The target is a ribbon-helix-helix domain-containing protein from Rhodospirillales.

Target sequence: MSADLSSDRLRKNITIGERRTSVSLERQVWDGLIDICRREEFSVDDLCTDIEKFRRESSMSSSLRVFLLTYFRLTAEYVEGELNRKSPAGIGAGLGQPPQQPFPSLYDKAMEKFAADQRRYAKG

Starting nanobody, numbered sequentially along the chain: QVQLQESGGGLVQAGGSLRLSCAASGSISSIDIMGWYRQAPGKEREFVAGINSSGKTLYADSVKGRFTISRDNAKNTVYLQMNSLKPEDTAVYYCAVLRNVTAVRVLLNSEYVDYWGQGTQVTVSS

This is the structural model for those sequences.
């Protein structure tokens, strides 16, 4: 099934800043980006506008895929780190304090990582 | 170029209030984040509050409930109402502008600030 590597993409019109453009991505990627937008309480247009500010040589589609992966990898690493840090012998002393605080947004950290990677690939 | 004019700093007793203003002029687009940072002597500049053009806000934990950020898009002016001031709020307060970005959280990295104000001193005495 060689066509699966180039499977059909869903094209959506988006507004980036003050201009309109078209972005084509796999359904699963759109679903993940929408999940980010729901968690961060902004629109897909807002996300794409921010990605465009820091995008350098990567295409918008590629940038959105990489950002999606970056965001959820950082989220997973944060959760794992919190569980390890709060689970040691000290957890018994704070037993009445499970991690009930809202999960903190990692959008700024994900954007920072994305922007740093974009700078690394840019050649002057 | 964007020029930022800050005002409203000064000396106030603990428990008091101040209102900072920052007017932006020049080439301001409609998709900008405006906000405030502060820097106490010997400390790094730290985020205080930000607001985007649709009115979404973000506050540092240390100021939540005491400070309120607002903006007047027609005047490209951002305001910081500072209530219940404490001596640890003493700092130079800097206006900050980000262009072409929507999520206020991007302002949390000061490296991304496009324009800084000159700063206004806020001193809170006991």
């Amino acid at each position: 099934m060689s066509a699966d590597l180039s499977s059909d993409r869903l094209r959506k019109n988006i507004t980036i800043g003050e201009r309109r453009t078209s972005v084509s991505l796999e359904r699963q990627v759109w679903d993940g980006l929408i999940d980010i937008c729901r968690r961060e309480e902004f629109s897909v247009d807002d996300l794409c506008t921010d990605i465009e500010k820091f995008r350098r040589e990567s295409s918008m589609s590629s940038s959105l895929r990489v950002f999606l992966l970056t965001y959820f990898r950082l989220t997973a690493e944060y959760v794992e780190g919190e569980l390890n840090r709060k689970s040691p012998a000290g957890i018994g002393a704070g037993l009445g304090q499970p991690p009930q605080q809202p999960f903190p947004s990692l959008y700024d950290k994900a954007m920072e990582k994305f922007a740093a990677d974009q700078r690394r690939y840019a050649k002057g | 170029q964007v020029q930022l004019q800050e005002s409203g700093g000064g000396l106030v007793q603990a428990g008091g209030s101040l209102r900072l203003s920052c007017a932006a002029s020049g080439s301001i687009s409609s998709i900008d984040i405006m906000g405030w940072y502060r820097q106490a002597p010997g400390k790094e500049r730290e985020f205080v509050a930000g607001i985007n053009s649709s009115g979404k806000t973000l506050y540092a934990d240390s100021v939540k409930g005491r400070f309120t950020i607002s903006r007047d898009n027609a005047k490209n002016t951002v305001y910081l109402q500072m209530n219940s001031l404490k001596p640890e709020d003493t700092a130079v307060y800097y206006c900050a502008v980000l262009r072409n970005v929507t999520a206020v959280r991007v302002l949390l990295n000061s490296e991304y600030v496009d324009y800084w104000g000159q700063g206004t001193q806020v001193t809170v005495s006991s």

Nothing here is measured; all structures and outcomes come from computed predictions.

Q: In the first trial, does mutating the binder's CDR3, R to S at position 99 and N to V at position 100, raise predicted binding?

A: It doesn't; it lowers it sharply. In the parent, the best design so far, R99 hydrogen-bonds through its backbone to target K53, while N100 grazes target T49 and K53. The variant has no reliable pose. These side chains make little direct contact, so the interface leaves the loss unexplained.

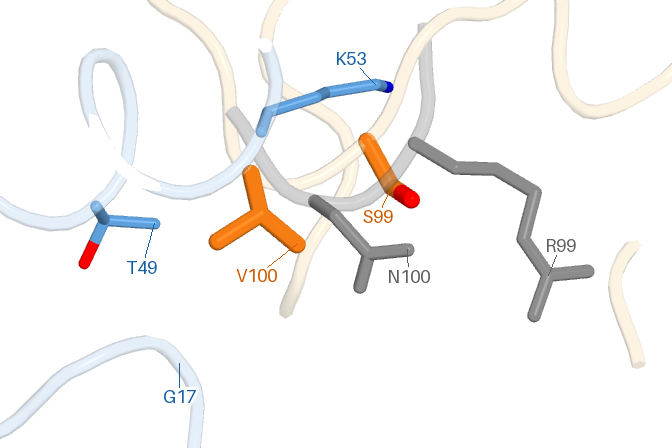
R to S at 99 and N to V at 100 near target G17, T49 and K53, with old side chains gray, new ones orange and target residues blue. Here and below, any dashes link polar atoms that lie close in one sampled model; the text counts only contacts that most of the models share.

Q: Do N to Y at position 100 and T to D at position 102 favour or disfavour predicted binding?

A: They strongly disfavour it. Binder T102 rests against target D46 and hydrogen-bonds through its backbone to D50. An aspartate between those acids may be repelled, though the bulky tyrosine could also explain why the variant cannot be placed confidently.

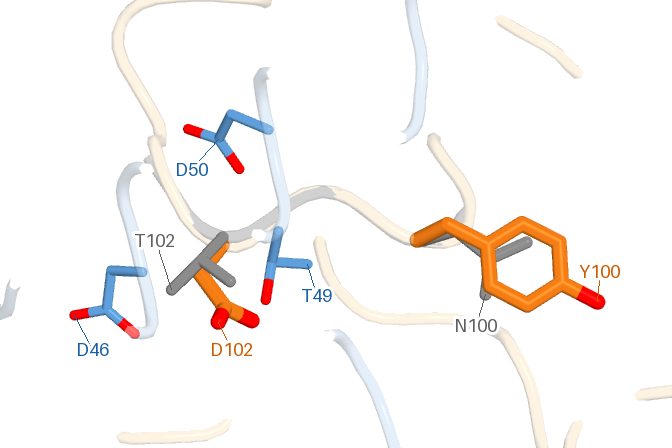
T to D at 102 and N to Y at 100, overlaid on the parent's pose, with target D46, T49 and D50.

Q: Is the binder predicted to bind better with V to S at position 101 and L to I at position 108?

A: No, much worse. Binder V101 lies against target D50 and K53, and binder L108 against target D108. Serine gives up nonpolar surface and isoleucine moves a branch toward the backbone; either might spoil the fit, and no dependable pose remains.

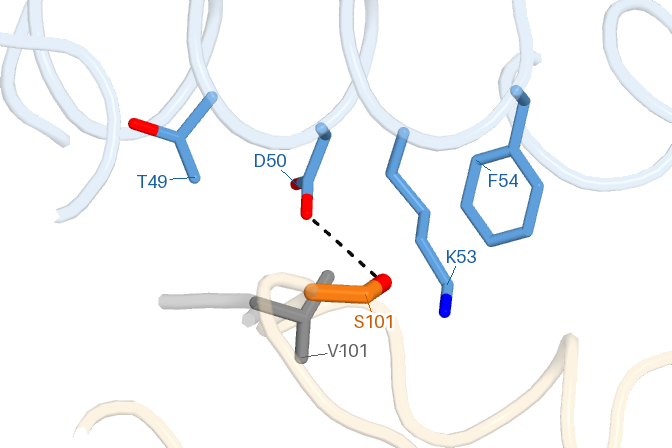
V to S at 101, with target T49, D50, K53 and F54.

Q: Does a variant with R to N at position 105 and N to V at position 109 show enhanced predicted affinity over the parent?

A: No, greatly diminished, and its placement is uncertain. Binder R105 hydrogen-bonds to target S105 and forms a salt bridge with D108, while binder N109 hydrogen-bonds to target E112. Asparagine lacks arginine's reach and charge, and valine's side chain cannot hydrogen-bond, so both mutations may contribute.

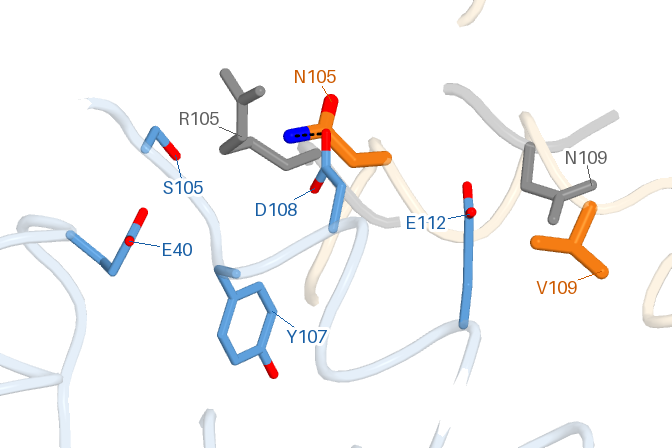
R to N at 105 and N to V at 109, with target S105, D108 and E112.

Q: Do I to V at position 33 and V to I at position 106 raise predicted binding?

A: They do. Binder V106 packs against target F54, whereas the longer I106 also reaches D50 and Y107. Binder T102 gains hydrogen bonds to target D46 and D50 and contact with T49. Position 33, in CDR1, has no steady contact either way, so fuller packing at 106 is a plausible cause, though it is not tested alone. Both mutations enter the parent.

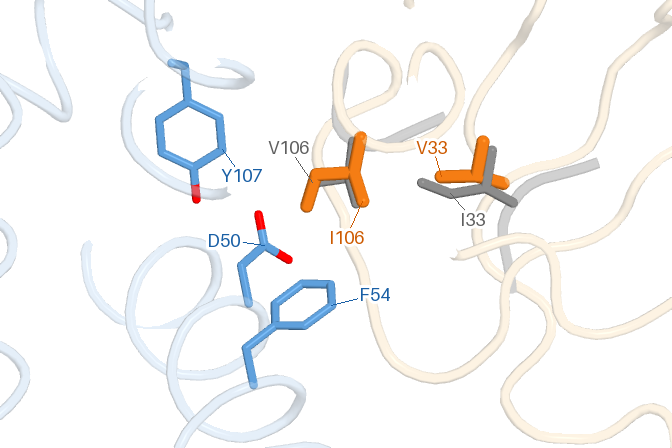
V to I at 106 and I to V at 33, with target D50, F54 and Y107.

Q: Do T to I at position 102 and D to S at position 114 favour or disfavour modelled binding?

A: They disfavour it heavily, leaving no trustworthy pose. Isoleucine removes the hydroxyl that binder T102 offers beside target D46 and D50. Serine removes the charge behind binder D114's salt bridge with target K53. This trial cannot separate the two effects.

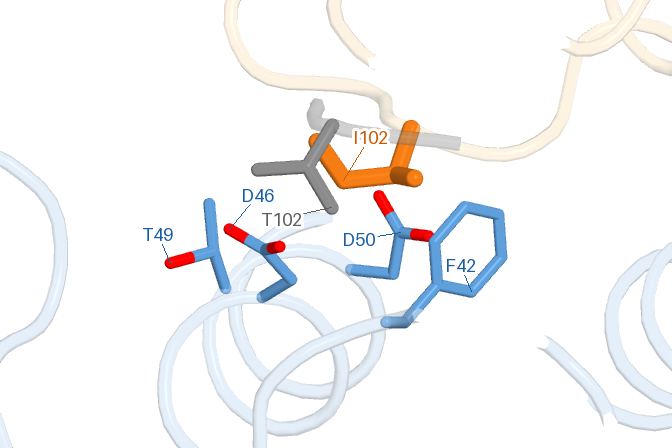
T to I at 102, with target F42, D46, T49 and D50.

Q: Is the binder expected to bind better with K to F at position 56 and R to F at position 99?

A: No, far worse. Binder K56, in CDR2, hydrogen-bonds to the backbone of target E40, while F56 only brushes E41. Binder F99 keeps the backbone bond to target K53. An aromatic ring probably suits the acidic E40 and E41 poorly, but a cost at 99 remains possible.

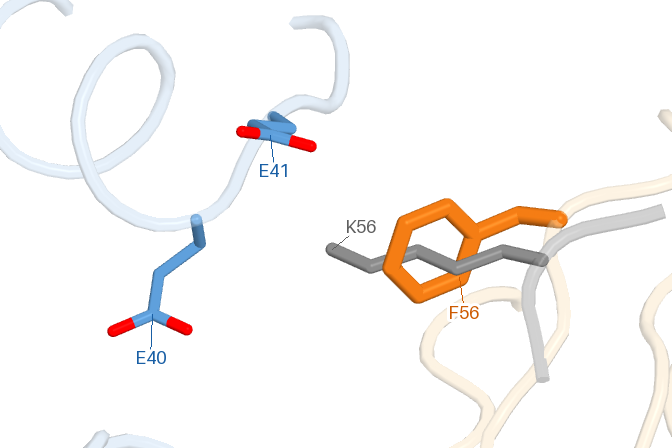
K to F at 56, with target E40 and E41.

Q: Does a variant with L to S at position 108 and Y to Q at position 112 show enhanced computed affinity?

A: No, much diminished, with no clear docking position. Binder L108 covers target D108, and the ring of binder Y112 lies against target F54 and E112. Both replacements are smaller and polar, and probably bury less of these helical surfaces.

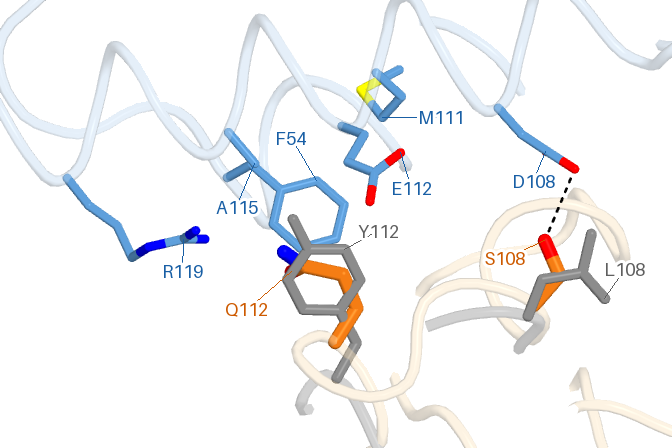
Y to Q at 112 and L to S at 108, with target F54, D108 and E112.

Q: Do A to D at position 103 and I to F at position 106 raise predicted binding?

A: They don't; they lower it steeply, and the pose becomes unreliable. Binder A103 nestles against target F42 and Y107, its backbone bonded to D50. Aspartate would bring a charge beside those rings and another acid. Phenylalanine may also overfill the space that binder I106 occupies.

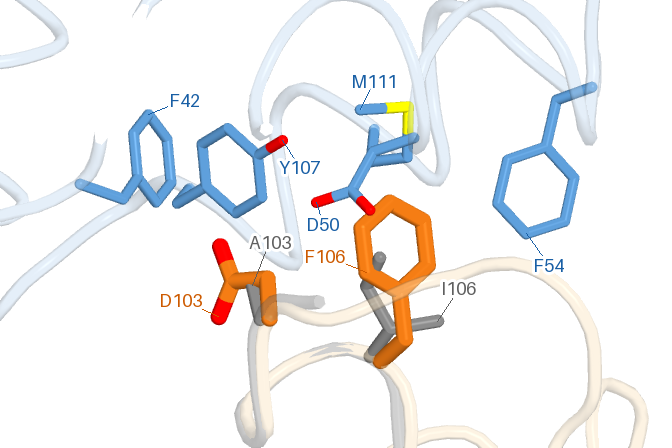
I to F at 106 and A to D at 103, overlaid on the parent's pose, with target F42, D50, F54 and Y107.

Q: Do K to R at position 56 and D to Y at position 114 favour or disfavour predicted binding?

A: They disfavour it greatly, and the model cannot settle on a complex. Arginine keeps the charge of binder K56 near target E40, though with a different shape. Tyrosine cannot replace binder D114's salt bridge to target K53. Both trials that remove this acid fare badly, although each includes another mutation.

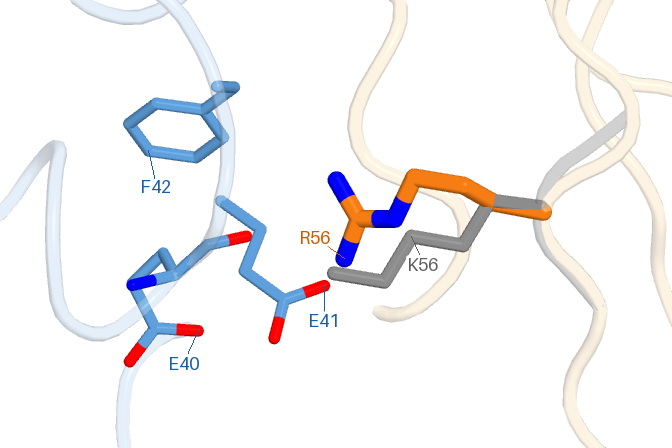
K to R at 56, overlaid on the parent's pose, with target E40, E41 and F42.

Q: Is the binder predicted to bind better with L to R at position 108 and N to E at position 109?

A: No, much worse, with no convincing pose. Arginine might seem a good partner for target D108, but it replaces a leucine that packs there. Glutamate puts a negative charge where binder N109 hydrogen-bonds to target E112, which may cause repulsion.

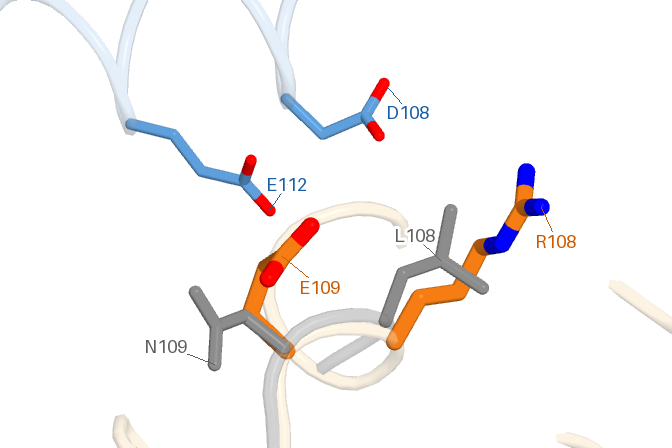
N to E at 109 and L to R at 108, overlaid on the parent's pose, with target D108 and E112.

Q: Does a variant with K to L at position 56 and A to V at position 103 show enhanced predicted affinity?

A: No, sharply diminished. Binder L56 loses lysine's bond to target E40 and finds no lasting partner. Binder V103 keeps alanine's contacts and adds packing against target D50, while binder I31 now touches target G17. The lost lysine is a plausible cause, although valine could be crowding its site.

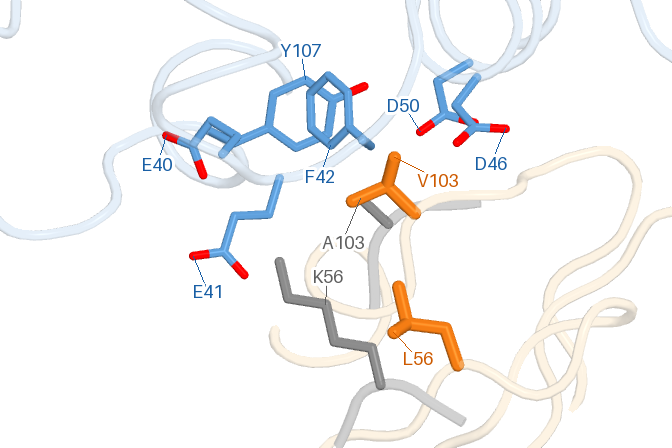
A to V at 103 and K to L at 56, with target E40, E41, F42, D50 and Y107.

Q: Do T to H at position 102 and N to S at position 109 raise predicted binding?

A: They do. Binder H102 gives up threonine's contact with target T49 and side-chain bond to D50, but packs against F42, hydrogen-bonds to D46 and keeps the backbone bond to D50. Its ring appears to suit both aromatic and acidic neighbours. Binder S109 retains the hydrogen bond to target E112 and now packs against it too. Either mutation may help, and both join the parent.

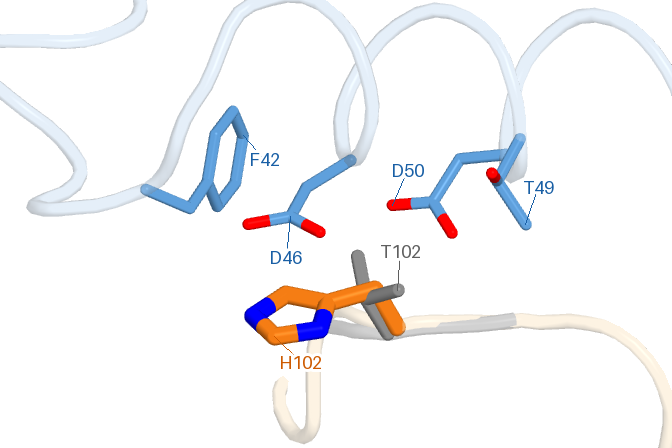
T to H at 102, with target F42, D46, T49 and D50.

Q: Do R to A at position 99 and H to I at position 102 favour or disfavour modelled binding?

A: They do neither, so the parent stays. Binder A99 and I102 preserve the backbone bonds to target K53 and D50. I102 loses the F42 contact and D46 hydrogen bond but touches T49, and small gains elsewhere, including binder I106 against target M111, may compensate. Since isoleucine is tolerated here, suspicion for the earlier loss with I102 shifts toward serine at 114, though the parents differ.

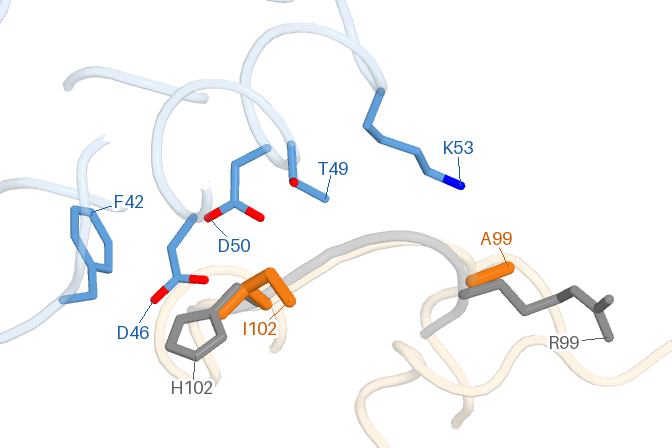
H to I at 102 and R to A at 99, with target F42, D46, T49, D50 and K53.

Q: Is the binder expected to bind better with L to K at position 108 and E to L at position 111?

A: No, far worse, and the pose is in doubt. Binder E111 sits near the like-charged target E112, so removing it looks attractive. However, lysine replaces the leucine against target D108. Every trial replacing L108 fares badly, suggesting that its shape matters, though it is never mutated alone.

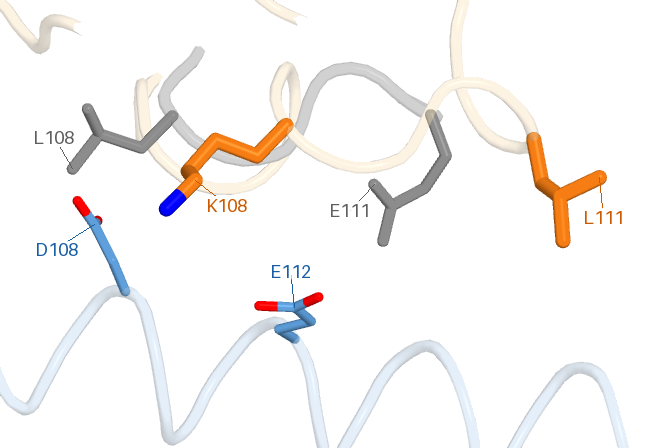
E to L at 111 and L to K at 108, with target D108 and E112.

Q: Does a variant with R to N at position 105 and S to P at position 109 show enhanced computed affinity?

A: No, greatly diminished. Binder N105 only skims target D108, losing arginine's salt bridge and its bonds to target S105. Proline cannot donate a hydrogen bond and loses touch with target E112. The binder shifts, gaining some packing but losing K56's salt bridge with target E41 and contacts with F42 and D50. The original pair probably helps hold the loop in register.

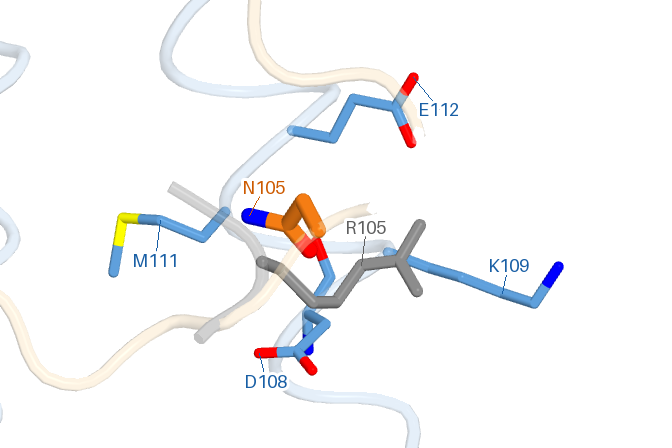
R to N at 105, with the parent overlaid on the new pose, near target D108 and E112.

Q: Do V to I at position 101 and H to R at position 102 raise predicted binding?

A: They don't; they lower it severely, leaving no credible pose. Binder V101 fits against target K53, and H102 against F42 and D46. Arginine complements the nearby acids in charge, but it may be too long, or isoleucine too bulky.

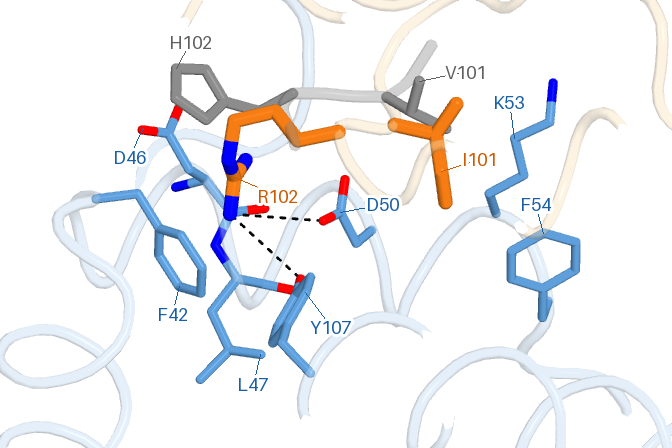
H to R at 102 and V to I at 101, with target F42, D46, D50 and K53.

The best design carries I to V at 33, T to H at 102, V to I at 106 and N to S at 109. It is predicted to bind far better than the start, with a confidently modelled interface.

Final sequence: QVQLQESGGGLVQAGGSLRLSCAASGSISSIDVMGWYRQAPGKEREFVAGINSSGKTLYADSVKGRFTISRDNAKNTVYLQMNSLKPEDTAVYYCAVLRNVHAVRILLSSEYVDYWGQGTQVTVSS

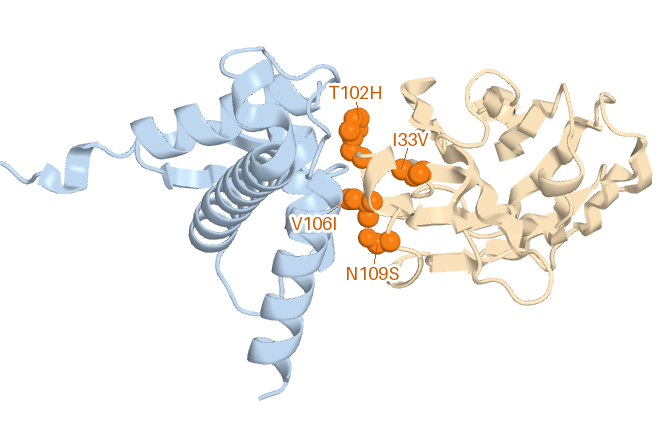
The final complex, with the target pale blue, the binder pale orange and the mutated side chains as orange spheres.

The predictions favour a CDR3 that packs closely against the target's aromatic residues: a small A103 against F42 and Y107, a mid-sized aliphatic I106 against F54 and Y107, and an aromatic Y112 against F54. Binder V101 and L108 add nonpolar contact with target K53 and D108. Binder positions 99, 102 and 103 hydrogen-bond through their backbones, and 99 and 102 tolerate some side-chain change, with histidine at 102 in the best design.

Around this core, the predictions favour binder K56 opposite target E41, R105 opposite D108, D114 opposite K53, and a small hydrogen-bond donor at 109 opposite E112. They disfavour removing those partners, adding acids near target D46, D50 or E112, and trading snug packing for long basic side chains. Because every trial pairs mutations, these preferences remain inferences.